A patch of protein surface built largely from loops is awkward to grip. Exposed backbone and charged side chains lie beside small nonpolar surfaces, and a binder has to cover the latter without stripping the former of water and giving nothing in return. That is the problem at this site on bacterial 2-C-methyl-D-erythritol 2,4-cyclodiphosphate synthase, here paired with an 85-residue helical minibinder.

The target sequence is: MRVGIGYDVHKLEAGRKLILGGVQIPYVKGLLGHSDADVLIHAVIDGILGAAGLGDIGTHFPDSEWIYKDIDSTVLLKKTMDLIKGKFSINNIDCIVVAQEPKISPYKDAIARNLSKVLNIGIDRVNIKAKTEEGLGFTGRKEGISAYAIVSLIEKCIDS

The starting binder is: VTVNELQEILYALARLLYIPEYKPYYTDEVEKKFDEVFSLIGEVQHAGLEDDEDAIEEILEGVIAVFYLVKKTVKEERKKKGLHQ

This is the structural model for those sequences.
């Protein structure tokens, strides 16, 4: 069993759609980035790559490449799964989304279901936690949203 | 009119107000009104009512209220500038 940690943060900007875990959350601001800026999926990718010993998301999906501009981050997640499918399977994923606004809790189940579907793992293997920053720091001032992911991988046995 | 189209209208207005010359019109009161309408949209979506005519009309009334508040805010801020002759 191998474990990886992922982290990502993006600035909030008015007039952009807010996408977290592939789920659109109604809010006047969204996250700024080269892709759809899904900070949660990026943290999950980062955690998968870390657990697999394959570096980080920036190495595999550089911001400088045009083909990733405005891309749906679930596509990047699927590509990440393709990188590991011959050697690893996901055991579980545990996530934190840190956002002062909007409320994330009503969307946790939808996010978990979408990640479960994209990753093709049981829903009981995906956990989403939501926290505020108590009004402190850039997240507490509604300037950005951050996400953390812990990913565990099981090596596929070759006895077959 | 769909809920998604009403959201796009709100995003367009928000982007316009974020231009530095117009940002003084993006007051705390205006932002709060945006938040109220987006919260309503979230409630409608959670209830599975995106196609319900009464729910769409309620969101539309919220969108109209945002535009009215922005219009009122612009008039108020321009009066302040007009007093500085």
């Amino acid at each position: 069993m191998r474990v990886g940690i992922g982290y990502d943060v993006h600035k909030l900007e008015a007039g952009r759609k807010l996408i977290l875990g592939g789920v659109q959350i109604p809010y006047v601001k969204g996250l700024l980035g080269h892709s759809d800026a899904d900070v949660l999926i990026h943290a999950v990718i980062d955690g998968i790559l870390g657990a697999a010993g394959l570096g980080d998301i920036g190495t595999h999906f550089p911001d400088s490449e045009w083909i990733y501009k405005d891309i749906d981050s679930t596509v990047l997640l699927k590509k990440t799964m393709d990188l590991i499918k011959g050697k690893f399977s996901i055991n579980n994923i545990d996530c934190i989304v840190v956002a002062q606004e909007p409320k994330i809790s009503p969307y946790k189940d939808a996010i978990a279901r979408n990640l479960s579907k994209v990753l093709n793992i049981g829903i009981d293997r995906v956990n989403i936690k939501a926290k505020t920053e108590e009004g402190l720091g850039f997240t507490g001032r509604k300037e950005g949203i951050s996400a953390y992911a812990i990913v565990s991988l099981i090596e596929k046995c070759i006895d077959s | 009119v769909t809920v998604n189209e009403l959201q796009e209208i709100l995003y367009a207005l928000a982007r316009l107000l974020y231009i530095p010359e117009y940002k003084p019109y993006y007051t705390d009161e205006v932002e709060k009104k945006f938040d109220e309408v987006f919260s309503l949209i979230g409630e409608v979506q959670h209830a599975g009512l995106e196609d319900d005519e009464d729910a769409i009309e309620e969101i539309l009334e919220g969108v109209i209220a945002v535009f009215y508040l922005v219009k009122k805010t612009v008039k108020e801020e321009r009066k302040k500038k007009g007093l500085h002759q």

Every structure and every effect on binding described here is computed, and none is measured. Each candidate is made from, and compared with, the best design so far, called the parent.

The first candidate carries Y11→S in binder helix 1, where the tyrosine lies against target G15, K17 and V28. With this edit, the binder is predicted to bind far less tightly. The model cannot place it reliably, so there are no new contacts to read. Serine keeps a hydroxyl but loses the ring, which probably supplies the surface that spans these residues.

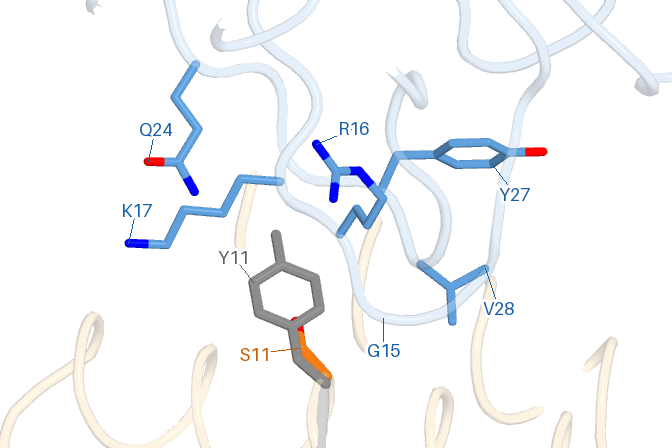
Y11→S is overlaid on the parent's pose near target G15, K17 and V28, with the old side chain gray, the new one orange and target residues blue. Only one of the repeated predictions is pictured each time, with dashes for its possible hydrogen bonds; the text counts only contacts that most of the models share.

Y11→K replaces the same ring, resting on target G15, K17 and V28, with a long, positively charged side chain. Upon this edit, the complex is expected to form far less readily, and again no dependable arrangement emerges. Repulsion from target K17 may contribute, but the loss of the ring is the simpler explanation, since it also covers serine.

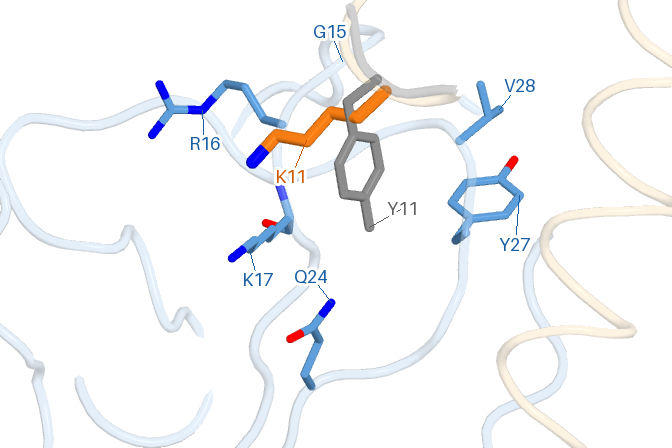
Y11→K is overlaid on the parent's pose near target G15, K17 and V28.

In binder helix 3, F38→L alters a residue that covers target P26, Y27 and V28. With the parent as the baseline, the edit lowers predicted affinity. The bound position becomes uncertain. Leucine is still hydrophobic, so the likely shortfall is in size and shape: a branched side chain offers no broad, flat face.

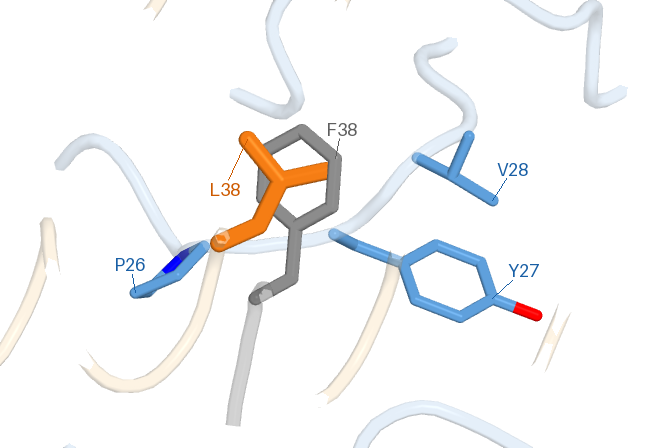
F38→L is shown with target P26, Y27 and V28.

F38→M offers a more flexible side chain to the same stretch, target P26 to V28. The computed affinity conferred by this edit trails that of the parent, and the binder's placement is again unresolved. Methionine can adapt to many surfaces, but it may be a poor substitute for a rigid ring. The starting design remains the parent.

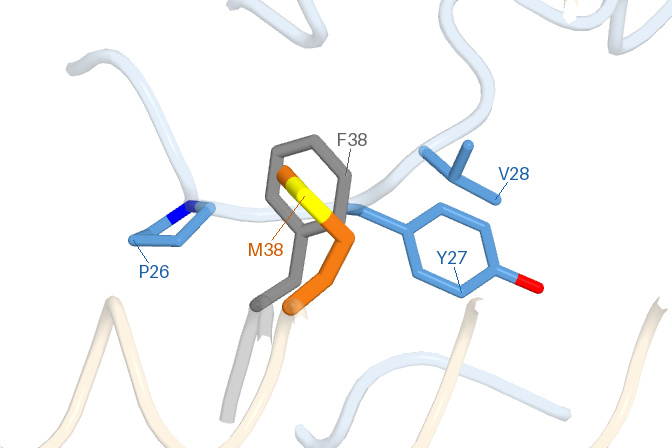
F38→M is shown with target P26, Y27 and V28.

D35→T changes a helix 3 aspartate that only grazes target Y27 and V28. Once it is introduced, the binder becomes a much tighter one in the prediction. T35 settles against target E101. Elsewhere, binder Y18 gains contact with target E13, while binder Y11 loses contact with target V28. Removing a negative charge plausibly lets this helix approach the acidic E101. The edit is carried forward.

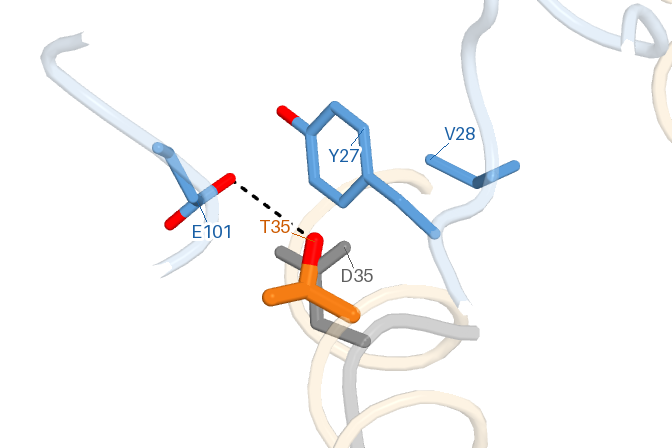
D35→T is shown with target Y27, V28 and E101.

Farther along helix 3, H46→L replaces a histidine that lightly brushes target P106. If the binder takes on this edit, its engagement with the target is predicted to be enhanced. L46 rests on both P106 and Y107, in a target helix. Their rings present nonpolar surfaces that probably suit leucine better than the more polar histidine. The parent now contains T35 and L46.

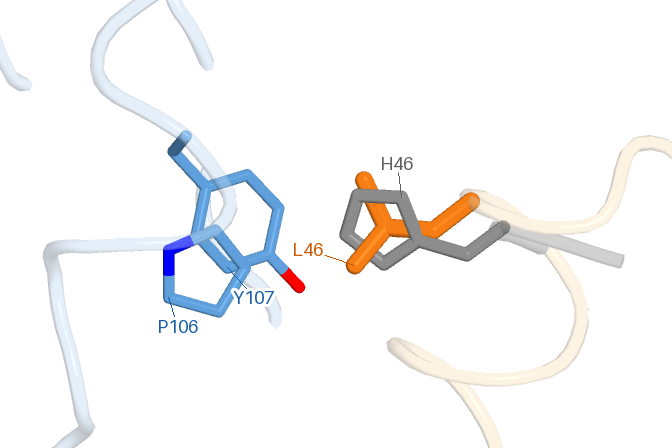
H46→L is shown with target P106 and Y107.

On this parent, F38→V shortens the side chain lying over target P26, Y27 and V28. With valine there, the modelled binder appears to bind far less tightly. No trustworthy bound structure results. Valine is presumably too small to cover what phenylalanine does, and its branching close to the backbone is also less favorable in a helix.

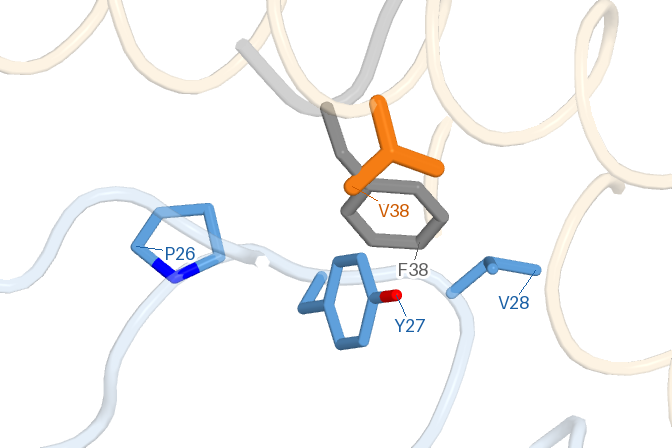
F38→V is shown with target P26, Y27 and V28.

E8→H changes the helix 1 glutamate that forms a salt bridge with target K17. Upon this edit, the complex is predicted to form less readily. H8 finds no lasting partner on the target. Histidine is mostly uncharged near neutral pH, so the missing charge pair is the likely cost.

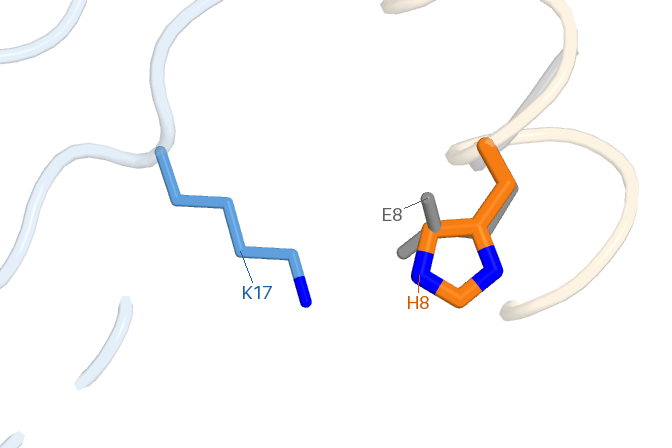
E8→H is shown with target K17.

A14→L enlarges a helix 1 alanine that sits just within reach of the target's own A14, G15 and V28. Taking the parent as the baseline, the edit lowers computed affinity. L14 does make fuller contact with target G15 and V28, but binder Y11 loses the hydrogen bonds it makes in the parent to target Q24 and the backbone of target Y27. The added bulk seems to disturb its neighbor, a reminder to look beyond the edited residue.

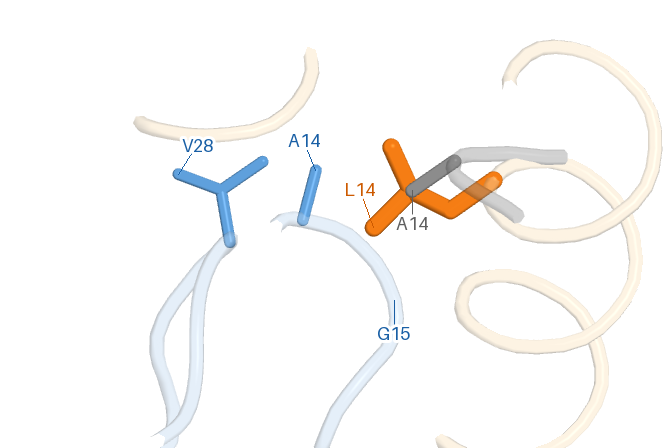
Binder A14→L is shown with target A14, G15 and V28.

I41→Q puts a polar amide where a helix 3 isoleucine leans on target P26. The resulting affinity is predicted to trail the parent's. Q41 keeps no consistent contact with the target. A proline ring offers nonpolar surface and no hydrogen-bond donor, so glutamine probably gains more by facing water.

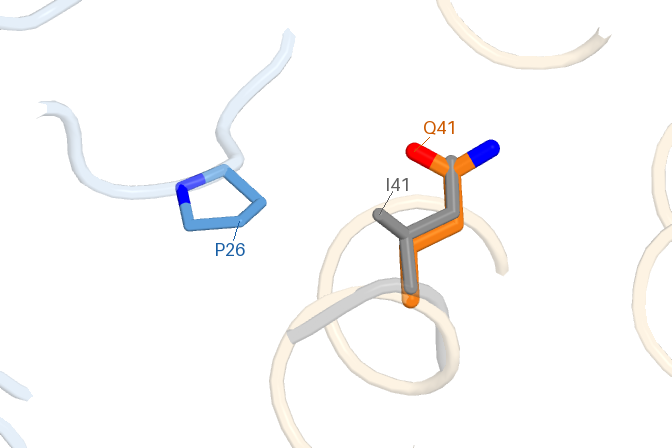
I41→Q is shown with target P26.

F38→M is now tried in the presence of T35 and L46, again replacing the ring on target P26, Y27 and V28. Once methionine is introduced, the design is expected to be a much weaker binder. This time M38 touches all three residues, but binder Y11 loses its hydrogen bond to the backbone of target Y27. Touching the same residues need not mean fitting them equally well, and the ring may help hold the surrounding interface in register.

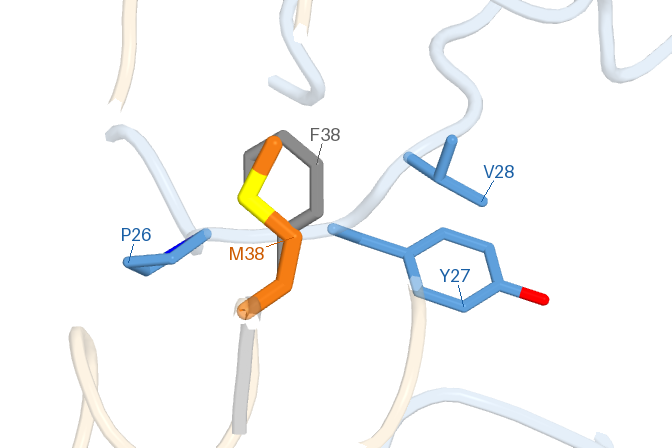
F38→M is shown beside target P26, Y27 and V28.

A14→K brings length and charge to the binder alanine that skims target A14, G15 and V28. If the binder takes on this edit, its modelled engagement is severely impaired, and its position on the target cannot be assigned with confidence. Together with the leucine result, this suggests that there is little room here. Lysine may pay an additional price for partly burying its charge.

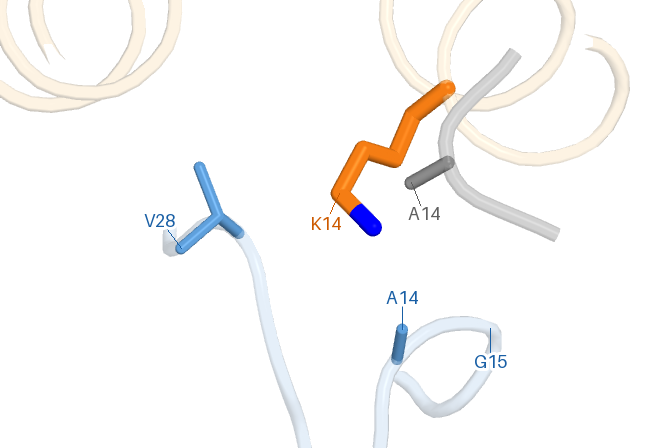
Binder A14→K is shown with target A14, G15 and V28.

Y26→F removes the hydroxyl from a binder loop tyrosine that contacts target A14. With this edit, the binder is predicted to bind about as tightly as before. F26 keeps that contact and adds target V28, while binder Y11 loses its hydrogen bond to the target Y27 backbone. The gain and loss may offset each other. The parent keeps Y26.

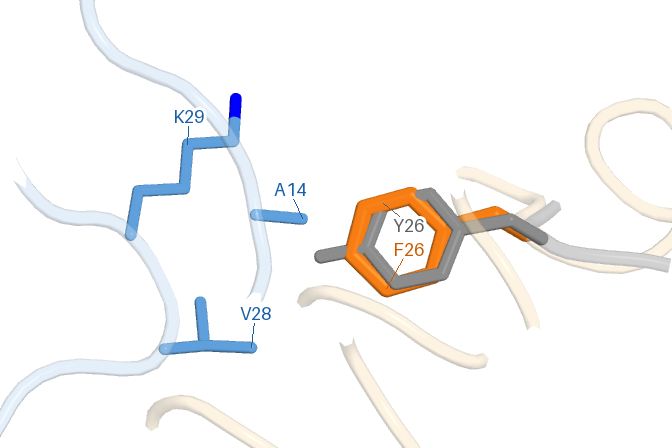
Y26→F is shown with target A14, V28 and K29.

Y18→Q replaces a helix 1 ring that lies against target E13 and A14. Upon this edit, the complex is expected to form more readily. Q18 retains only the contact with target A14, and binder Y11 loses its hydrogen bond to target Q24. These contacts do not explain the improvement. Q18 joins T35 and L46 in the parent.

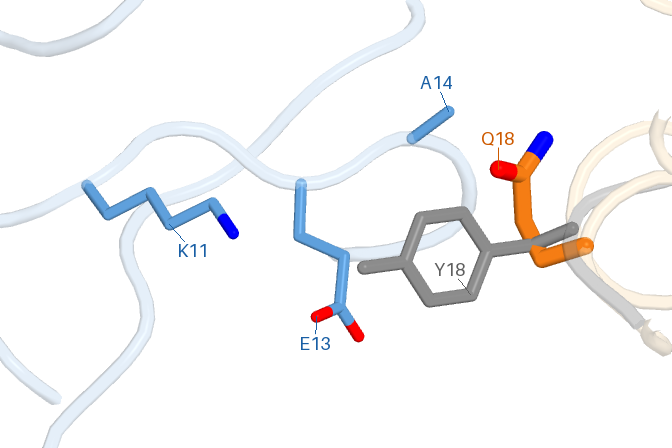
Y18→Q is shown with target K11, E13 and A14.

With Q18 in place, F38→V again substitutes for the ring spanning target P26, Y27 and V28. Against this parent, the edit sharply lowers predicted affinity. V38 reaches P26 and Y27 but misses V28. Binder Y11 also loses contact with target G15, binder T35 with target E101, and binder I41 with target P26. Such scattered losses suggest that F38 helps seat both helices.

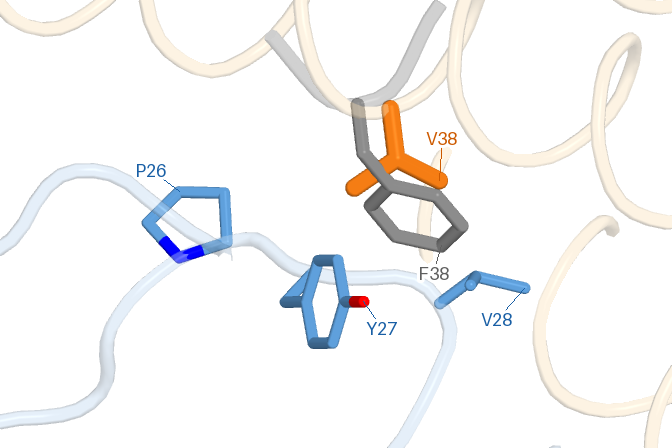
F38→V is shown beside target P26, Y27 and V28.

The best design of the series carries D35→T, H46→L and Y18→Q. It ranks far above the start in predicted binding, and its interface is modelled with confidence.

Its sequence is: VTVNELQEILYALARLLQIPEYKPYYTDEVEKKFTEVFSLIGEVQLAGLEDDEDAIEEILEGVIAVFYLVKKTVKEERKKKGLHQ

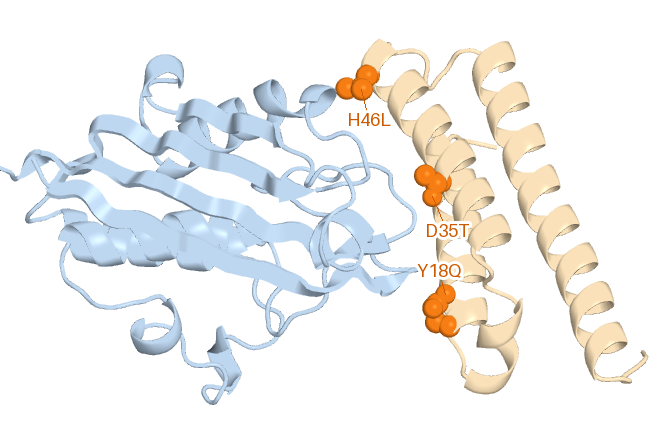
The whole final complex is shown with the target pale blue, the binder pale orange and the side chains that differ from the start as orange spheres.

For this target, the predictions favor an interface built around two aromatic binder residues. Y11 lies on target G15 and K17 and hydrogen-bonds to the backbone of target Y27, while F38 covers target P26 to V28. Every replacement tried at either position fares worse. Around them, the favored binder residues are an acid at position 8 for target K17, and aliphatic side chains at 41 for target P26 and at 46 for target P106 and Y107. Neutral threonine is preferred to aspartate at binder position 35, beside target E101, and glutamine to tyrosine at 18, while position 26 accepts tyrosine or phenylalanine. Binder R15, E31 and F34 contact target G15, K29 and V28, respectively, but no candidate tests their importance.

The predictions argue against giving up either central ring, placing a large side chain at binder position 14, removing the negative charge at 8, or presenting a polar amide to target P26. They also favor judging each added contact together with whatever it displaces nearby.